The target is formamidopyrimidine-DNA glycosylase from Acidobacteriota.

Target sequence: MPELPEVETLARGLQRTIAGRRIVSVTLGKTDFIDNPSALEEFLPGLSIERVERFGKFMLLRLGGEASGNGTAHSVSAASLLVHLGMTGHMAPQPAAEPFSKHTHARFLLDDGCELRYTDPRRFGRMAYLAGEKLLAELGRFGVDPLEVSELEFGALLKSHKSRIKALLLDQSALRGVGNIYADESLWRAKIHPKRIAATISQGVSRKLRKALQDILREAIALRGSSISDFLDAQGQPGEYQRRHRAYGREAKPCYRCKTPIRRVIVAGRSSYFCPKCQPAPKSVKHKLKRRKPVTSRRKPASQ

Starting binder sequence: MSEARLIIKASPVPPSLIKRLAKRGLAEVYKNKDGDPVVEFFGLEAEIEYDDDADFAIVRIEDRELIVPKSDLKLIE

This is the structural model for those sequences.
């Protein structure tokens, strides 16, 4: 499943290739992954793609009216095409004359003779035209961006949650864009067990985790993300960060730091890969407490 | 196995929990030898969860889950 680095990589590639293009027409195939498909066909023609941005695991194609992108103060785009790639989604421009795959389900003819094509064999993605308050409400459901979160904000986020740290990292309403790969890689680098309770993490350890997470996400973006099976960038090239994985998918393989075999456990319904020596489990011990010895006097003690 | 004493500085413990347990003879507030107000718990089972490098522990007692600094927590066996 594409996570923040894969979506950012694709968004940057599309920003360089389709930003400023006007949508001439929309042709849809299967639409079971599209919110209100008629809105795409009705509202997108004539609009320009002003910017291609990432928001968590979503791409946002920021849309403007015809010539409204000329910089007038009142022509701020209020609409976006929201795109989630799911597991097998891909989006790229192609010459309109080139054949397209049977798995291409949205085709946006552009004013330069190219066609922006969304291909998704499994159709686990999502696509929606959203504008105004509906767009703000949808985006407001998601947490902070991990690349932009401050030390104070990240520390406060951990302190306010009694959930397992891996579960918090995966919670898109708390922190948007982190999935299984980059959660496990970050926890391994920071030496934190995935089951550790977020609220017990000290400020010092919180700073280390934030730095590990941001460094890993930026490293992954620089290497065009991870391609386990299907991810390709806007030029059809696979990512290279999968060669740098230190924990994810490495059950039974030696830890790169201490050679202890990597373990797999389930956290929040997901496989979590970690080094049991470098990332020690939380300790939990039950204690029976001594009973209070009876007082021999039955009279109330003198008030003080 | 032998029973333990659990003593926590009073400030991180909710006053409502202290009051409720004290009414049942299961908690007592007093000053330790340094003059700090502390709560001692009696006759209950407590579960303590921590990591070696954490500054905080989780204390589970009755229906409550408390997050307390390790420095505020004494367990005497």
């Amino acid at each position: 499943m594409p996570e923040l680095p894969e979506v950012e990589t694709l968004a940057r590639g599309l920003q360089r290739t389709i930003a400023g293009r006007r949508i001439v027409s929309v042709t849809l195939g299967k639409t079971d992954f599209i919110d209100n498909p008629s809105a795409l066909e009705e509202f997108l023609p004539g609009l320009s793609i002003e910017r291609v941005e990432r928001f968590g695991k979503f791409m946002l194609l920021r849309l403007g009216g015809e010539a409204s992108g000329n910089g007038t103060a009142h022509s701020v785009s209020a609409a976006s095409l929201l795109v989630h790639l799911g597991m097998t989604g891909h989006m790229a421009p192609q010459p309109a004359a080139e054949p397209f795959s049977k798995h291409t389900h949205a085709r946006f003819l552009l004013d330069d003779g190219c066609e922006l094509r969304y291909t998704d064999p499994r159709r686990f993605g999502r696509m929606a035209y959203l504008a105004g308050e509906k767009l703000l409400a949808e985006l407001g459901r998601f947490g902070v961006d991990p690349l932009e979160v401050s030390e104070l904000e990240f520390g406060a986020l951990l302190k306010s949650h009694k959930s397992r740290i891996k579960a918090l990292l995966l919670d898109q309403s708390a922190l948007r864009g982190v999935g299984n790969i980059y959660a496990d890689e970050s926890l391994w680098r920071a030496k934190i067990h995935p089951k550790r309770i977020a609220a017990t993490i000290s400020q010092g350890v919180s700073r280390k985790l934030r730095k590990a997470l941001q460094d890993i996400l930026r490293e992954a973006i620089a290497l065009r993300g991870s391609s386990i099976s299907d991810f390709l960038d806007a030029q059809g090239q696979p990512g290279e960060y999968q060669r740098r994985h230190r924990a994810y998918g490495r059950e039974a393989k030696p830890c790169y730091r201490c050679k202890t075999p990597i373990r797999r456990v389930i956290v929040a319904g997901r496989s979590s890969y970690f080094c049991p020596k470098c990332q020690p489990a939380p300790k939990s011990v039950k204690h029976k407490l001594k009973r209070r010895k009876p007082v021999t006097s039955r009279r109330k003690p003198a008030s003080q | 196995m032998s029973e333990a004493r659990l003593i926590i500085k009073a400030s991180p413990v909710p006053p409502s929990l202290i009051k409720r347990l004290a009414k049942r003879g299961l908690a007592e507030v007093y000053k330790n030898k340094d003059g700090d107000p502390v709560v001692e718990f009696f006759g209950l089972e407590a579960e303590i969860e921590y990591d070696d490098d954490a500054d905080f522990a989780i204390v589970r007692i009755e229906d409550r889950e408390l997050i307390v600094p390790k420095s505020d927590l004494k367990l005497i066996e």

All structures and binding changes here are computational predictions, not measurements.

Mutant 1 carries E28→D, F42→R and A54→K. In the starting binder, E28 forms a salt bridge with target R292, F42 rests against target R291 and R292, and A54 grazes target R196 and T200. True or false: this mutant binds less tightly?

Prediction: True. No reliable bound arrangement emerges, so the starting binder remains the parent sequence. An arginine facing two target arginines may be repelled, though the three mutations cannot be separated.

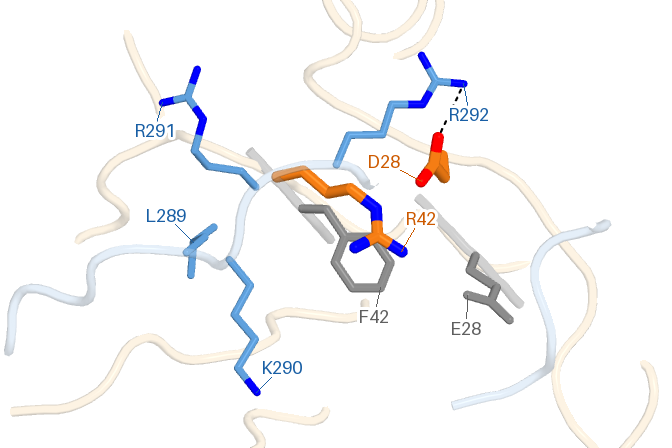
F42→R and E28→D near target R291 and R292, with old side chains gray, new ones orange and target residues blue. Each close-up shows one of several predicted models, with close polar atoms joined by dashes; some don't hold up in repeat predictions, and the text doesn't count them.

Mutant 2 combines three strand mutations, A4→K, I58→V and E65→Q. Binder A4 makes backbone hydrogen bonds with target K288 and K290, I58 contacts target I197 and T200, and E65 brushes target K162. Is binding more or less avid?

Prediction: More avid, and this becomes the parent sequence. K4 keeps the backbone bonds, V58 retains the I197 contact, and Q65 hydrogen-bonds to the target backbone at K162. That bond may help, but no mutation earns sole credit.

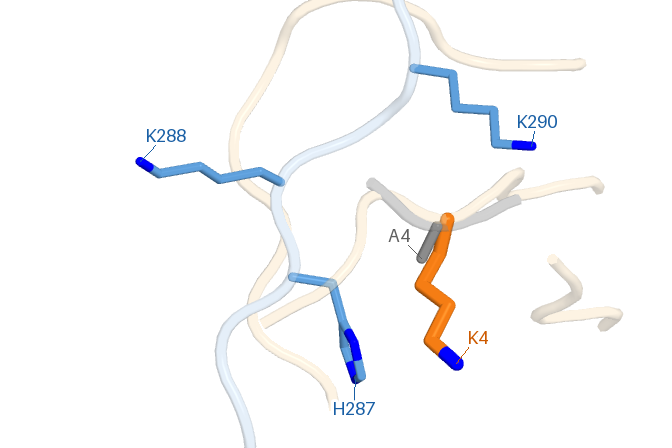
A4→K beside target H287, K288 and K290.

Mutant 3 carries F56→N, on a binder strand where the ring now only skims target T200. Does binding go down?

Prediction: No, it goes up, and N56 joins the parent sequence. It hydrogen-bonds to the target backbone at A199 and sits against T200. A small amide probably suits this exposed backbone better than a loosely placed ring.

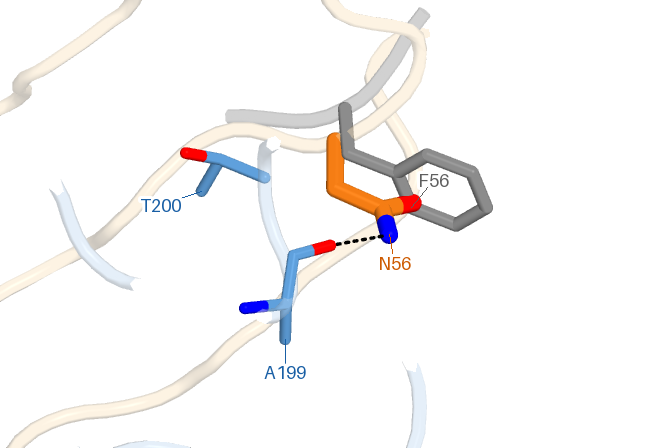
F56→N beside target A199 and T200.

Mutant 4 carries D51→M. Binder loop residue D51 lies against target R196 and P282, forming a salt bridge with the arginine. Would binding suffer?

Prediction: No, it holds about steady, and the parent sequence stays. M51 touches both residues without the salt bridge, suggesting that negative charge is dispensable here.

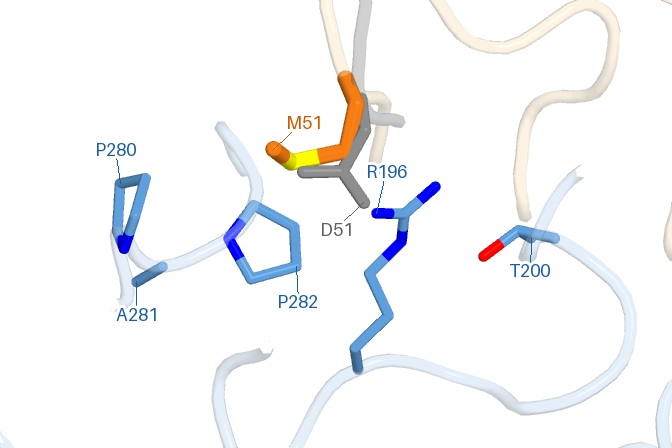
D51→M beside target R196 and P282.

Mutant 5 carries E28→W, replacing the binder's second-strand salt bridge partner for target R292. How does its binding stack up against the parent sequence?

Prediction: Roughly level, so E28 stays. W28 lies against target R292 and R299, and this broader contact may offset the lost charge pair.

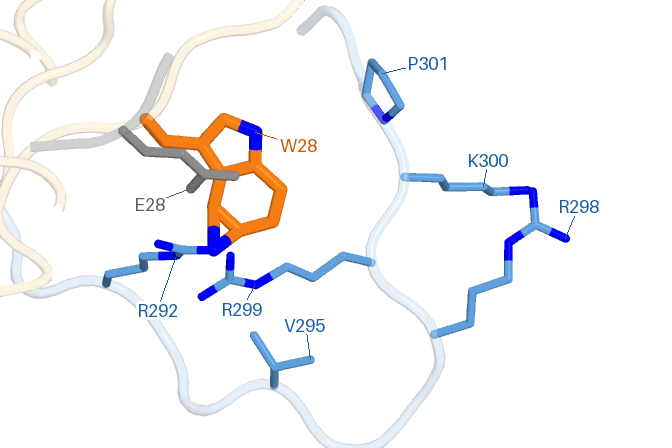
E28→W near target R292 and R299.

Mutant 6 combines K4→W, K31→W and E45→D, all on binder strands. K4 touches target H287 alongside its backbone bonds, K31 has no lasting contact, and E45 leans on target K286. True or false: binding is weaker than for the parent sequence?

Prediction: True, and the mutant is dropped. W4 keeps the same contacts and W31 gains none. D45 loses K286 and only grazes target H287 and K288, while binder E77 loses a backbone hydrogen bond to target K290. The shorter acid may contribute.

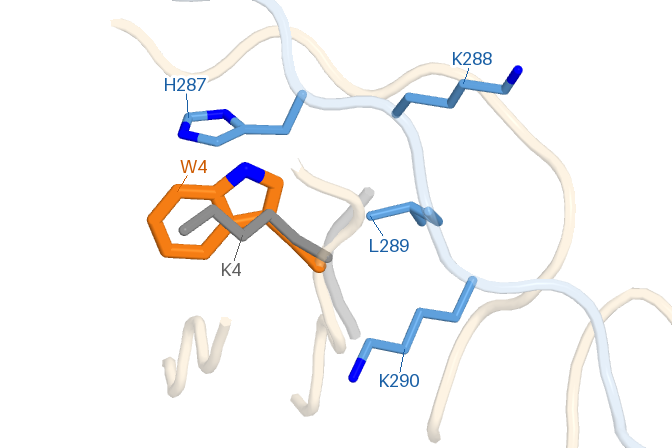
K4→W beside target H287, K288 and K290.

Mutant 7 carries L6→Y, where the binder's first strand meets target L289. Does binding drop?

Prediction: Yes, it drops, so L6 stays. Y6 still meets L289, but binder E49 loses contact with target S284. The larger ring may nudge the chains out of alignment.

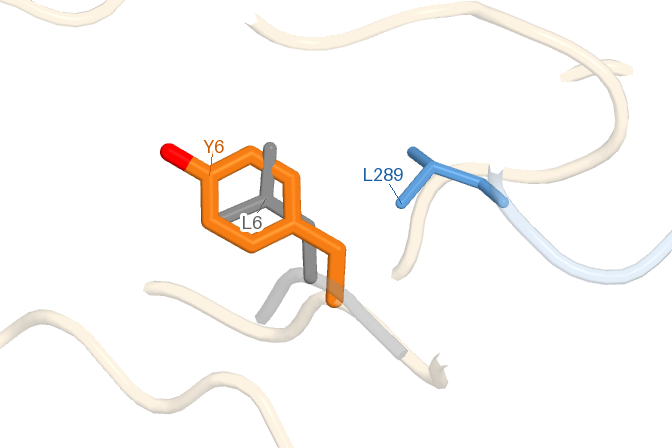
L6→Y beside target L289.

Mutant 8 combines E47→Q, D51→Y and A54→I. Binder E47 hydrogen-bonds to target S284 and contacts K286, D51 pairs with target R196, and A54 rests on target T200. Would binding suffer?

Prediction: Yes, severely, with no dependable complex, and the parent sequence stands. Two bulky residues may crowd the binder loop, or E47's charge may matter beside the target lysine.

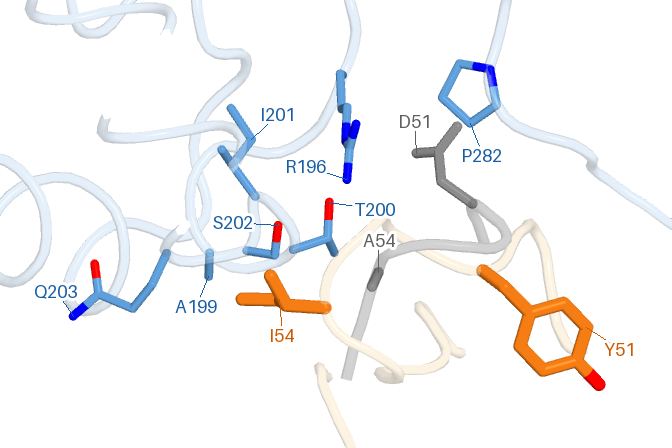
A54→I and D51→Y, overlaid on the parent's pose, near target R196, T200 and P282.

Mutant 9 combines A46→S, E47→T and D53→Y. Binder A46 shares backbone hydrogen bonding with target H287 and touches L289, E47 engages target S284 and K286, and D53 forms a salt bridge with target R196. How does its binding compare with the parent sequence?

Prediction: Far behind, and it is discarded. The binder cannot be placed with confidence. Each mutation alters an existing contact, so any could contribute.

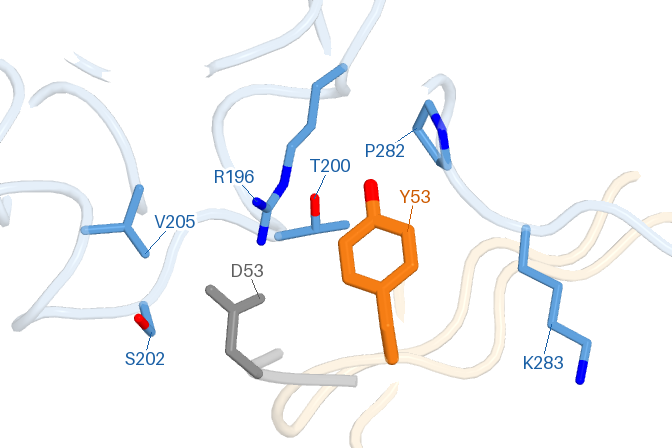
D53→Y, overlaid on the parent's pose, near target R196 and S202.

Mutant 10 carries D53→N alone, neutralizing that binder loop partner of target R196. True or false: it binds less tightly than the parent sequence?

Prediction: True, so D53 stays. N53 loses the salt bridge and merely brushes target S202, and binder Y50 stops packing against target K283. Since asparagine is close to aspartate in size, charge is the likely difference.

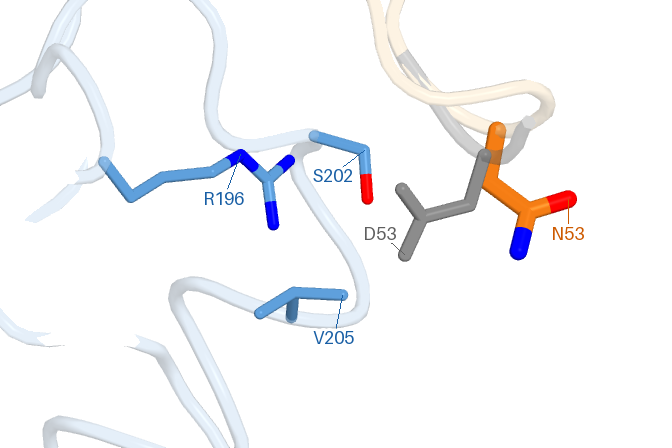
D53→N near target R196, S202 and V205.

Mutant 11 pairs Y50→V with D51→K. Binder Y50, ending the third strand, meets target K283 through both packing and backbone bonding, while D51 contacts target R196 and P282. Is binding more or less avid?

Prediction: More avid, it seems, and both mutations enter the parent sequence. V50 keeps only the backbone bond. K51 touches both target residues but puts a positive charge near R196. These contacts do not explain the gain.

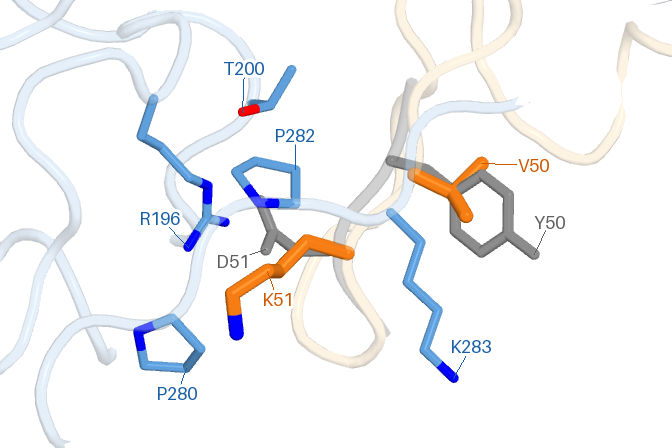
Y50→V and D51→K near target R196, P282 and K283.

Mutant 12 carries A46→S alone, where the binder's third strand pairs with target H287 and touches L289. Does binding go down?

Prediction: Yes, sharply, leaving no trustworthy bound structure, so A46 stays. A hydroxyl may fit poorly in the tight, nonpolar space beside L289. This mutation could also account for mutant 9.

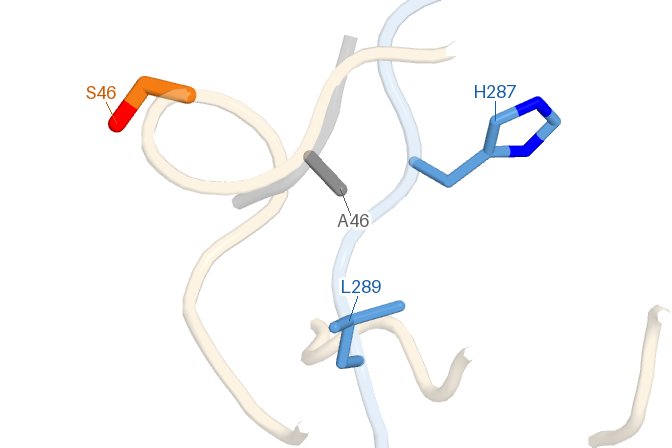
A46→S, overlaid on the parent's pose, beside target H287 and L289.

Mutant 13 combines G43→D, V50→Y and K51→F. Binder G43 bonds to the target backbone at L289 and K290, V50 does so at K283, and K51 touches target R196 and P282. Would binding suffer?

Prediction: Yes, and the parent sequence is kept. The backbone bonds persist, while D43 adds contact with target R291 and F51 with target T200. The contacts leave the loss unexplained.

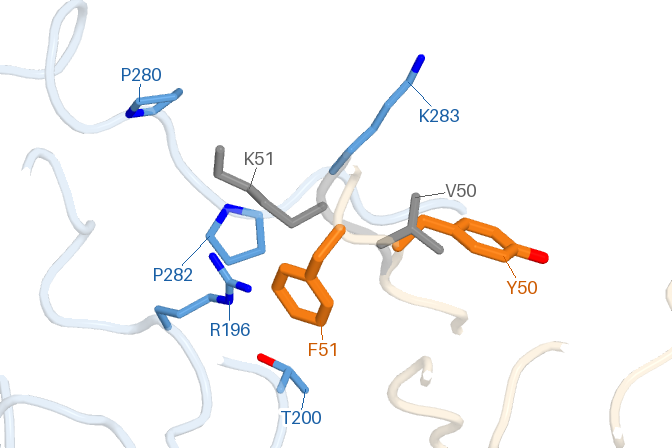
K51→F and V50→Y near target R196, T200, P282 and K283.

Mutant 14 combines F42→Y, E49→Q and L75→F, all on binder strands. F42 lies against target R291 and R292, E49 against target P282 and S284, and L75 against target H287. Where does its binding stand relative to the parent sequence?

Prediction: Far behind, and it is set aside. With no credible complex to inspect, crowding by the larger side chains and loss of an acid remain guesses.

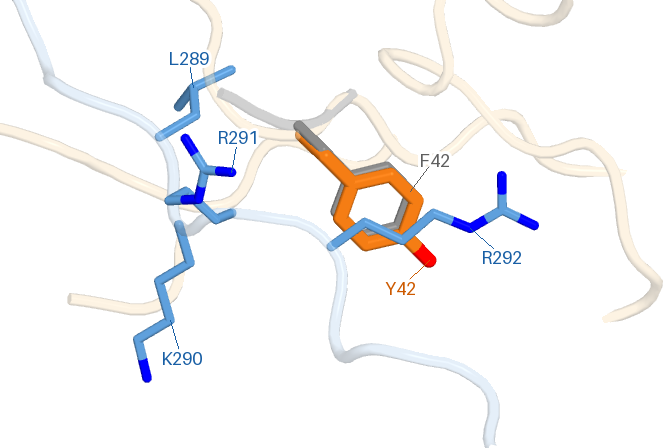
F42→Y, overlaid on the parent's pose, near target R291 and R292.

Mutant 15 combines A27→G, F42→M and A46→K. Binder A27 skims target R292, F42 contacts target R291 and R292, and A46 meets target H287 and L289. True or false: it binds less tightly than the parent sequence?

Prediction: True, by a wide margin, and it is not kept. No convincing placement is found. Given the result with serine, lysine at binder position 46 is a plausible cause, though not isolated here.

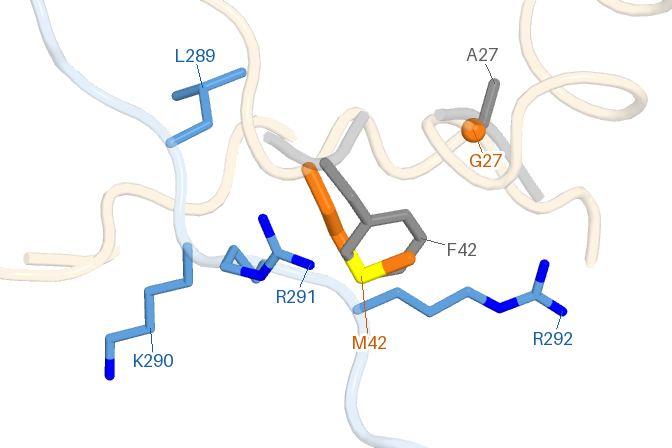
F42→M and A27→G, overlaid on the parent's pose, near target R291 and R292.

The best design is mutant 11, which carries A4→K, Y50→V, D51→K, F56→N, I58→V and E65→Q and is predicted to bind far better than the start.

Final binder sequence: MSEKRLIIKASPVPPSLIKRLAKRGLAEVYKNKDGDPVVEFFGLEAEIEVKDDADNAVVRIEDRQLIVPKSDLKLIE

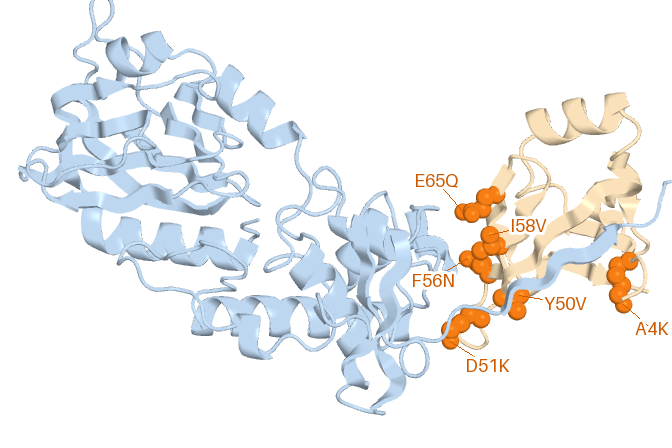
The final complex, with the target pale blue, the binder pale orange and mutated side chains as orange spheres.

The predictions favor a binder that pairs backbone to backbone with target K283 through K290, using its third strand and position 4. Against target L289, they favor a small nonpolar A46 and an aliphatic L6. Nearby, they favor an acid at binder position 53 for target R196 and a small amide at 56 for the target backbone at A199. Binder Q65 may serve similarly at target K162.

Binder positions 28 and 51 tolerate losing their salt bridges, so charge pairs are not equally valuable. Keeping binder F42 and E47 is prudent, although they are only changed alongside other residues. The clearest things to avoid are serine at 46, tyrosine at 6 and loss of the charge at 53.